Designing a minibinder against a NIPSNAP domain-containing protein

The target is a NIPSNAP domain-containing protein from unclassified Acidobacteriota.

Target sequence: MTRAVLIGMIAATLLPHLSRVVQQPAPAGAVYVAYYWRAKPGQLDAYNEYIRMVAVPIDEDARKAGVFEEVRTVTPGPGIAADWTHLRIFRLKEGLKDAAAAQSLSAGLDAATARIVPDEAQRKANTARASGLRDFVRQETWIELR

Starting binder sequence: MKLSKKEEAKKLLEDLQKNPSDYSEHAYNIGAAIGQFALGDDDDKSAAKEAIKSFKKNFPDEFKEVVEFFKDSEALQEFLEEVLS

Structure prediction before any mutation:
């Protein structure tokens, strides 16, 4: 059973003794979707170039379309042992449900890809190029603590 | 005993969480979307449906590869049929 909101029923029956406004739950803070990637051996520079030349234009189109508010790409700091080389973090608008955030981002990035690279053969070539440069490690959804 | 379609979707989501490196990026994304379609509320189902349709439309060869990857999952195939109907 999906969660039910019972607030209205309770507040309506207690008005003489409870002077309170029925409130909706506070909106959740920002939701982040994080993609962890590992460049294949010897491909770090080539993957960096792919991100700059292929991914960033798509990201900017998606951001302008309102798919997300900010994206960052980071690498592990000095002395950090990690099973990933690139972490790409998308900050989404406040109030999105965390369960839908990754799917909403995925759909928006796919649409931006189709706008920036309208030729299907070129999109396939870009996907193949990326597959030769890095491996998917994992994806996470993070909730801003408020 | 045979698991229900929803119980199989729950097991898929658990496997994605525990063993994400067993999946390509695309298999992970479609598997997660199917799990949300199967188990989520109407908003979750709508978002998952749109993500799957968008991926199939814009990356049809990669979509076929994901369907082949999951060929032995009767539950996933049934949910995909429902999404795409």
């Amino acid at each position: 059973m999906t969660r039910a909101v019972l607030i209205g029923m309770i507040a309506a029956t207690l008005l003489p003794h409870l002077s309170r406004v029925v409130q909706q739950p506070a909106p959740a803070g920002a939701v982040y979707v994080a993609y962890y990637w590992r460049a294949k051996p010897g491909q770090l520079d080539a993957y960096n170039e792919y991100i700059r030349m292929v991914a960033v234009p798509i990201d900017e189109d998606a951001r302008k379309a309102g798919v997300f508010e900010e994206v960052r790409t980071v690498t592990p700091g000095p002395g950090i042992a990690a099973d990933w080389t690139h972490l790409r973090i998308f900050r989404l608008k406040e109030g999105l449900k965390d369960a839908a955030a990754a799917q909403s981002l995925s759909a928006g990035l796919d649409a931006a890809t189709a706008r920036i690279v309208p030729d299907e053969a070129q999109r396939k070539a870009n996907t193949a190029r990326a597959s030769g440069l890095r491996d998917f490690v994992r994806q996470e959804t993070w909730i801003e603590l408020r | 005993m045979k698991l229900s379609k929803k119980e199989e979707a729950k097991k898929l989501l658990e496997d994605l969480q525990k063993n994400p490196s067993d999946y390509s990026e695309h298999a992970y994304n479609i598997g997660a979307a199917i799990g949300q379609f199967a188990l989520g509320d109407d908003d979750d189902k709508s978002a998952a449906k749109e993500a799957i349709k968008s991926f199939k439309k814009n990356f049809p060869d990669e979509f076929k590869e994901v369907v082949e990857f999951f060929k032995d999952s009767e539950a996933l195939q049934e949910f995909l049929e429902e999404v795409l109907s």

All structures and binding outcomes here are computed predictions, which only experiments could confirm.

1. What happens with Ser54Phe, which puts an aromatic ring on the binder's third helix, where serine lightly brushes the target's Ala107, Asp110 and Ala111? Result: Predicted affinity falls, and the starting design stays. The binder can no longer be placed reliably on the target, so the new contacts are unknown. The ring may need more room than this spot offers.

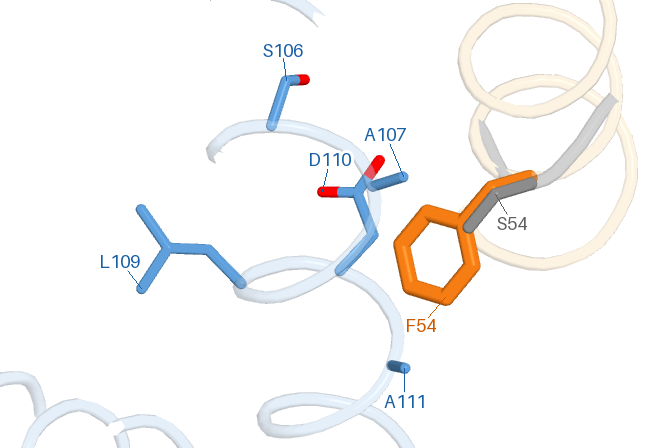
Ser54Phe overlaid on the earlier pose, with the old side chain gray, the new one orange, and target residues including Ala107, Asp110 and Ala111 blue. Only one of the repeated predictions is pictured each time, with dashes for its possible hydrogen bonds; some don't hold up in repeat predictions, and the text doesn't count them.

2. Glu25, on the binder's second helix, rests against the target's Trp37 and Phe136 and forms a salt bridge with its Arg134. What does reversing the charge with Glu25Arg do? Result: The swap is predicted to be helpful and is carried forward. Arg25 keeps both aromatic contacts and adds the target's Tyr35, while binder Glu62 gains a hydrogen bond to target Thr127. Broader contact with the rings plausibly outweighs losing the salt bridge and placing a like charge near Arg134.

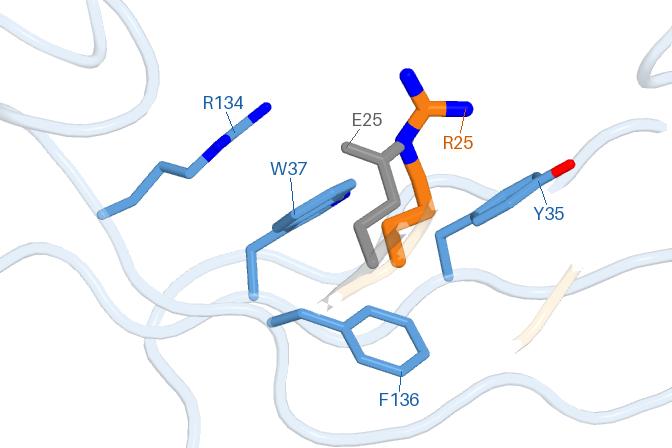
Glu25Arg beside the target's Tyr35, Trp37, Arg134 and Phe136.

3. Further along that helix, Gln36 only grazes the target's Ala99, Ala100 and Gln103. How does the hydrophobic swap Gln36Leu fare? Result: The modelled interaction gets much stronger, and Leu36 joins Arg25 in the best design so far. Leucine settles against Ala99. A nonpolar side chain probably suits that methyl group better than an amide, which is costly to withdraw from water without a hydrogen-bond partner.

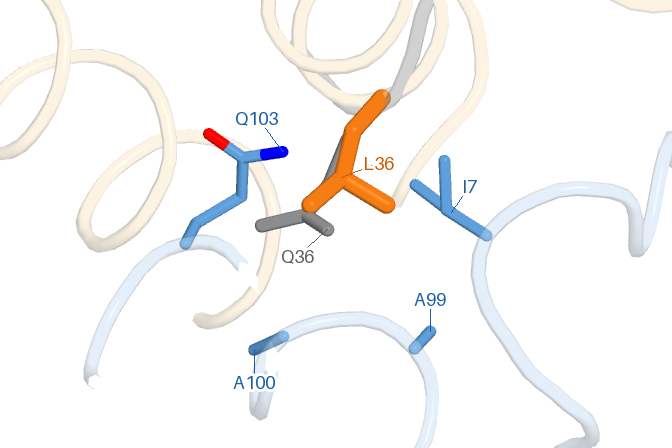
Gln36Leu with the target's Ile7, Ala99, Ala100 and Gln103.

4. Tyr28, also on the binder's second helix, lies against the target's Phe136 and Gln139. What if Tyr28Glu trades its ring for an acid? Result: This is a large predicted loss, and tyrosine stays. No dependable bound arrangement emerges. The likely reason is that a charged, flexible glutamate cannot replace the broad surface that tyrosine presents to Phe136.

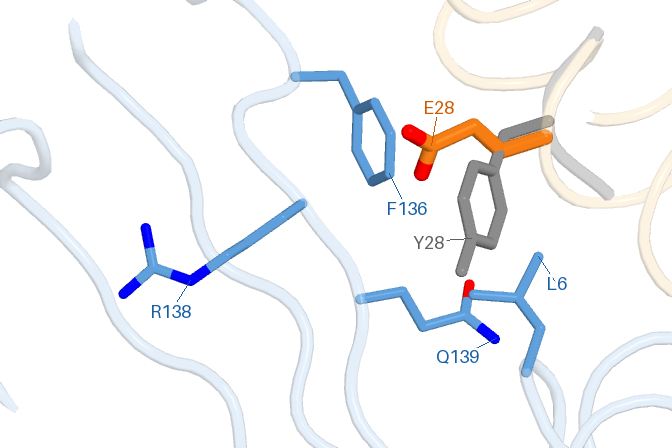
Tyr28Glu overlaid on the earlier pose, near the target's Leu6, Phe136, Arg138 and Gln139.

5. On the binder's third helix, Ala51 sits against the target's Gln103. What comes of adding a hydroxyl through Ala51Ser? Result: Predicted affinity rises, so the best design so far now carries Arg25, Leu36 and Ser51. Serine preserves the contact with Gln103 and also hydrogen-bonds to it. The benefit seems to come from giving a polar neighbour a partner while adding very little bulk.

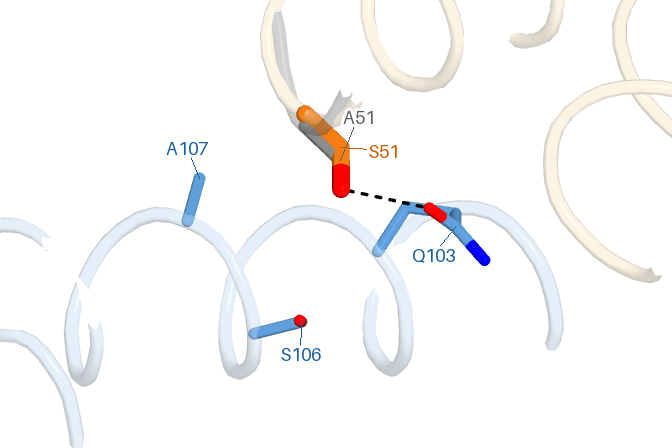
Ala51Ser beside the target's Gln103, Ser106 and Ala107.

6. Gly35, in the binder's second helix, makes no consistent contact with the target. Does Gly35Ala make a difference? Result: The swap is predicted to be harmless but offers no clear gain, and it is not kept. Ala35 has no lasting target contact either. A hydrogen bond appears between binder Arg25 and target Ser106, but neither this nor alanine's usual preference for helices translates into an advantage.

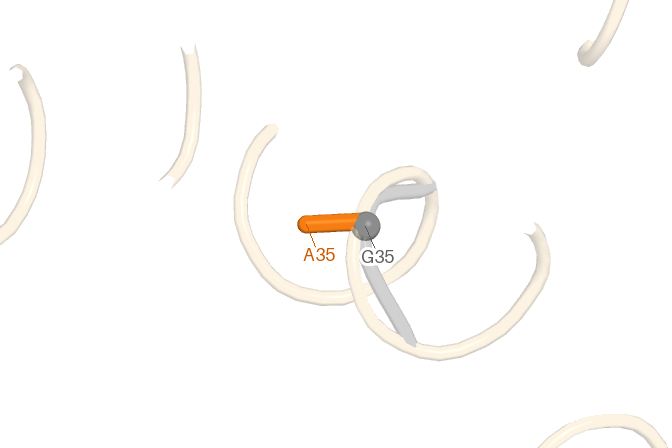
Gly35Ala, with no target residue close enough to be drawn.

7. Ser21, in a binder loop, just reaches the target's Phe136 and Val137. What does Ser21Phe do beside these hydrophobic residues? Result: Predicted affinity decreases sharply, and the swap is dropped. The binder's position becomes uncertain. Nearby hydrophobic residues do not guarantee space for a ring, and phenylalanine may crowd the interface or distort the loop.

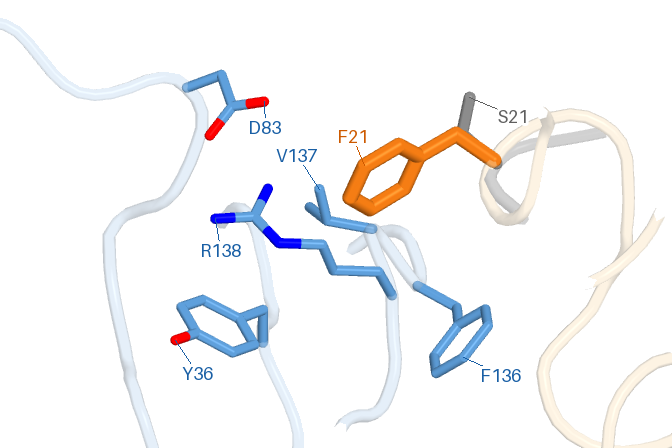
Ser21Phe overlaid on the earlier pose, with target residues including Phe136, Val137 and Arg138.

8. Ala33, on the binder's second helix, has only a glancing contact with the target's Gln103. How does Ala33His, with its larger, polar side chain, compare? Result: The modelled interaction gets much weaker, so alanine remains. The modelled complex is too uncertain to show what histidine touches. One possibility is that the helix lies too near the target here to admit a ring.

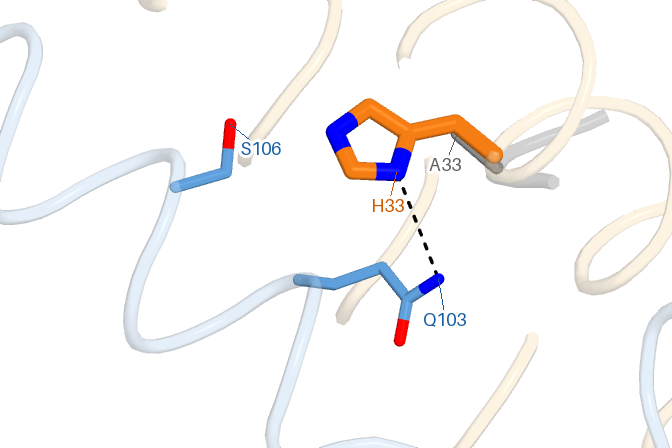
Ala33His near the target's Gln103 and Ser106.

9. Asn58, at the end of the binder's third helix, leans on the target's Ala114 and makes a backbone hydrogen bond to its Arg123. What happens when Asn58Gln lengthens the side chain by one carbon? Result: The swap is predicted to be very harmful and is set aside. Gln58 retains both interactions and adds contact with target Asp110, but the binder shifts. The contacts alone do not explain the loss; fitting the longer side chain may compromise the interface as a whole.

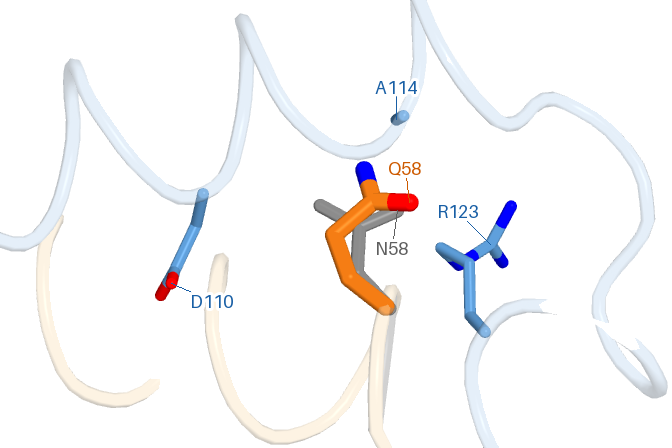
Asn58Gln with the target's Asp110, Ala114 and Arg123, the old binder overlaid on the new pose.

10. The binder's loop residue Tyr23 merely skims the target's Phe136. What follows from shrinking it with Tyr23Val? Result: Predicted affinity falls steeply, and tyrosine is retained. Valine makes no persistent target contact, and the binder sits differently. So light a contact hardly accounts for the loss, which suggests that tyrosine may help shape the binder's own loop.

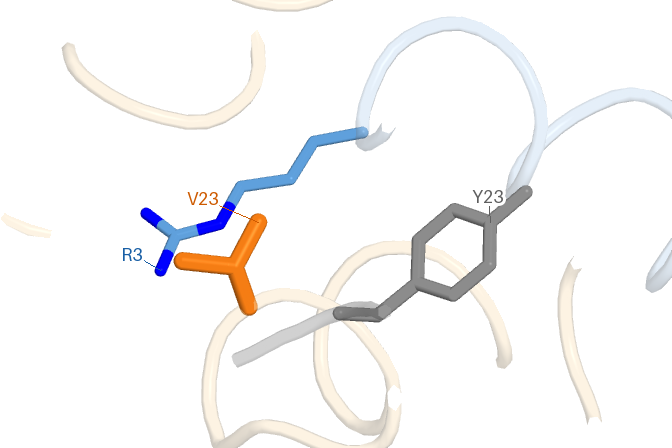
Tyr23Val with the target's Arg3, the old binder overlaid on the new pose.

11. Glu62, on the binder's fourth helix, rests on the target's Thr127. How does the charge reversal Glu62Arg play out? Result: Predicted affinity is essentially unchanged, and the best design so far keeps glutamate. Arginine makes only faint contact with Thr127. Since opposite charges perform alike, this position probably contributes little through charge.

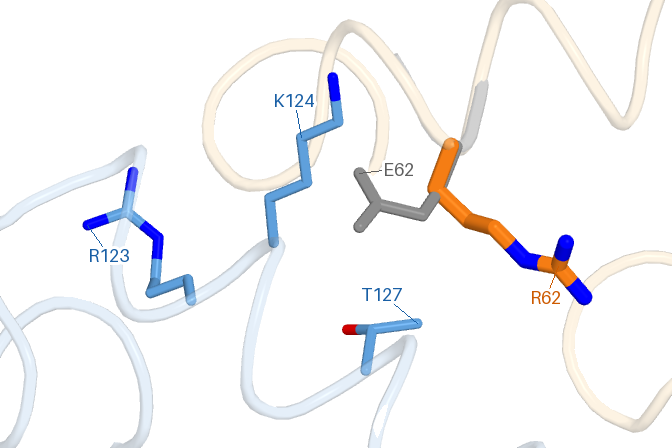
Glu62Arg beside the target's Arg123, Lys124 and Thr127.

12. Back on the binder's third helix, Ser54 now lightly touches the target's Ala107 and Asp110. What about Ser54Tyr, which carries a hydroxyl at the end of a ring? Result: A large predicted loss follows, and serine stays. No trustworthy placement of the binder is found. With both phenylalanine and tyrosine disfavored, bulk is the likely problem, and keeping a hydroxyl does not make up for it.

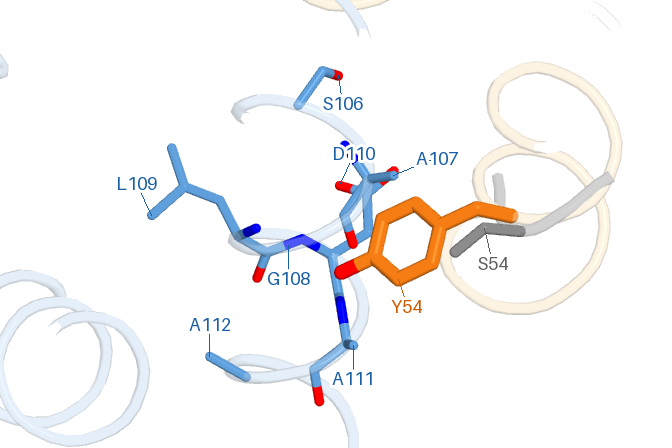
Ser54Tyr overlaid on the earlier pose, alongside target residues Ser106 through Ala112.

13. Binder Arg25 lies across the target's Tyr35, Trp37 and Phe136. What does removing its charge with Arg25Gln do? Result: The modelled interaction is about as strong as before, and arginine remains. Glutamine touches the same rings and adds a hydrogen bond to target Gln139. The earlier gain over glutamate therefore probably comes from reaching Tyr35 or shedding the negative charge, with no need for a positive one.

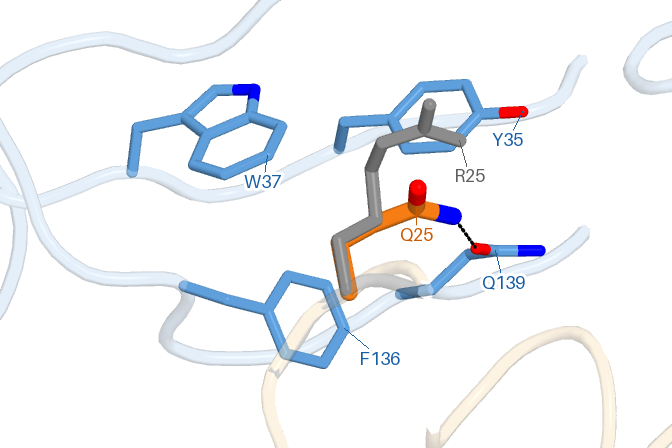
Arg25Gln with the target's Tyr35, Trp37, Phe136 and Gln139, the old binder overlaid on the new pose.

14. Ser24, in the loop before the binder's second helix, makes marginal contact with the target's Phe136. How does the longer, nonpolar side chain of Ser24Met fare? Result: Predicted affinity decreases greatly, and the swap is discarded. With no reliable bound structure, there are no contacts to explain why. The loop may depend on a small or polar residue as it enters the helix.

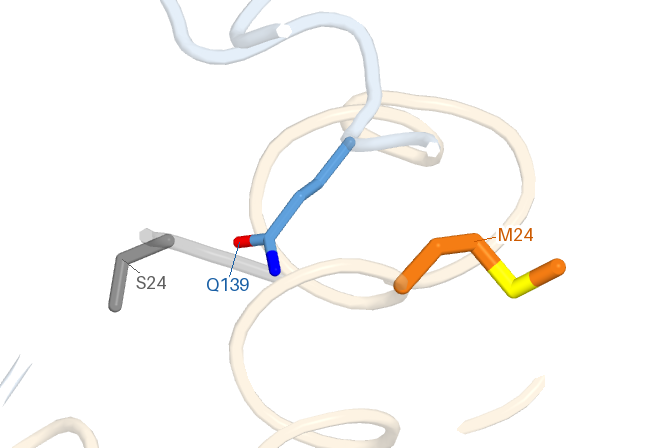
Ser24Met overlaid on the earlier pose, near the target's Gln139.

15. Asp44, on the binder's third helix, forms a salt bridge with the target's Lys97. What if Asp44Ile makes this position hydrophobic? Result: The modelled interaction gets weaker, so aspartate stays. Ile44 meets target Ala99, and binder Asp43 takes over the bridge to Lys97. However, the binder's Leu36 and Ala47 lose their contacts with target Ala99 and Ala100, respectively. The new contact appears to displace more useful packing.

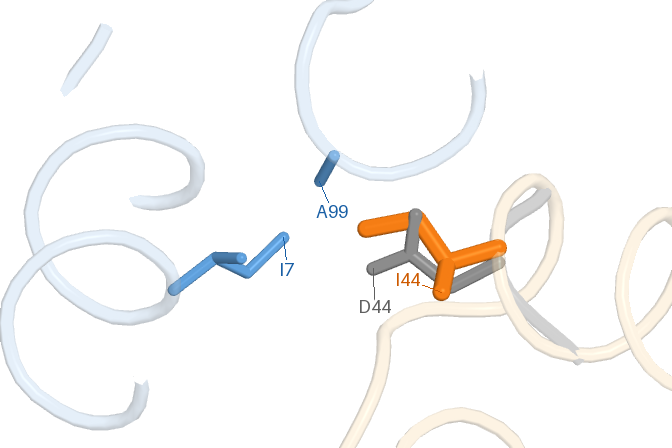
Asp44Ile with the target's Ile7 and Ala99, the old binder overlaid on the new pose.

16. Binder Ser51 both touches and hydrogen-bonds to the target's Gln103. What does the branched, nonpolar side chain of Ser51Val bring? Result: It is predicted to be very harmful, and serine is kept. Valine contacts the target's Gln103, Ser106 and Ala107, but the hydrogen bond disappears, the binder moves, and its Arg25 loses touch with target Tyr35. Alanine also lacks that bond, so valine's extra width probably adds a cost of its own.

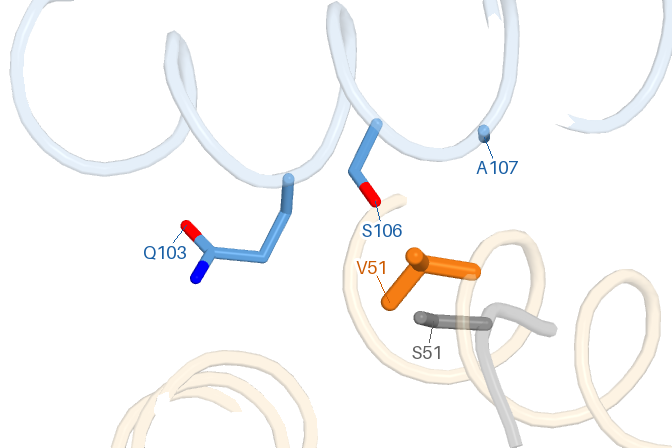
Ser51Val beside the target's Gln103, Ser106 and Ala107.

17. What happens when Tyr23Ala trims binder Tyr23, with its slight loop contact to target Phe136, down to a methyl group? Result: Predicted affinity falls a long way, and tyrosine stays. The binder has no well-defined position on the target. Because alanine and valine both fare badly, the missing tyrosine side chain is a likelier cause than valine's branching.

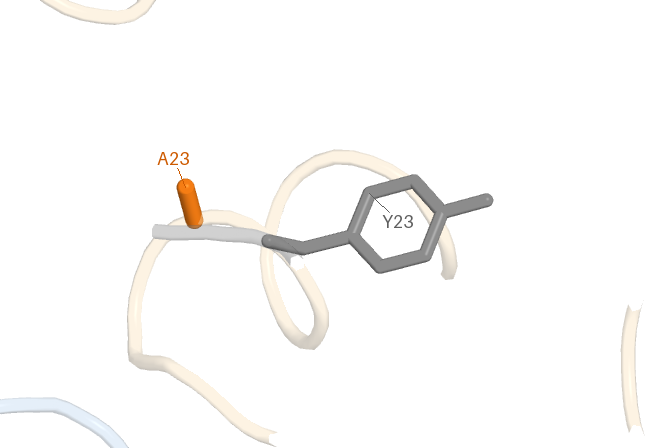
Tyr23Ala overlaid on the earlier pose, with no target residue close enough to be drawn.

The best design overall is design 5, which combines Glu25Arg, Gln36Leu and Ala51Ser. It shows a large predicted gain over the start, and its interface is modelled with confidence.

Final binder sequence: MKLSKKEEAKKLLEDLQKNPSDYSRHAYNIGAAIGLFALGDDDDKSAAKESIKSFKKNFPDEFKEVVEFFKDSEALQEFLEEVLS

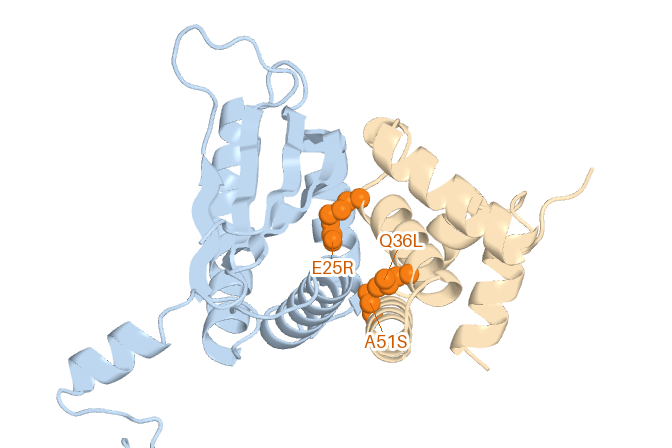
The final complex, with the target pale blue, the binder pale orange, and the side chains from Glu25Arg, Gln36Leu and Ala51Ser as orange spheres.

What, then, does this target want from a binder? The predictions favor covering its Tyr35, Trp37 and Phe136 with arginine or glutamine at binder position 25, and keeping tyrosine at 28 against its Phe136 and Gln139. They also favor a nonpolar leucine at 36 against target Ala99, a small hydrogen-bonding serine at 51 for target Gln103, and aspartate at 44 opposite target Lys97.

Other modelled contacts go untested by swaps. Binder Pro20 touches target Arg138, binder Asn29 hydrogen-bonds to target Ser106, and the binder's Asp41 and Asp61 form salt bridges with target Lys97 and Lys124, respectively. Binder Phe59 lies against the target's Asp110, Thr113 and Arg123.

The predictions argue against rings at binder positions 21, 33 and 54, methionine at 24, an acid at 28, isoleucine at 44 and valine at 51. They favor leaving binder Asn58 at its present length beside target Ala114 and Arg123, and preserving binder Tyr23 even though it scarcely meets the target.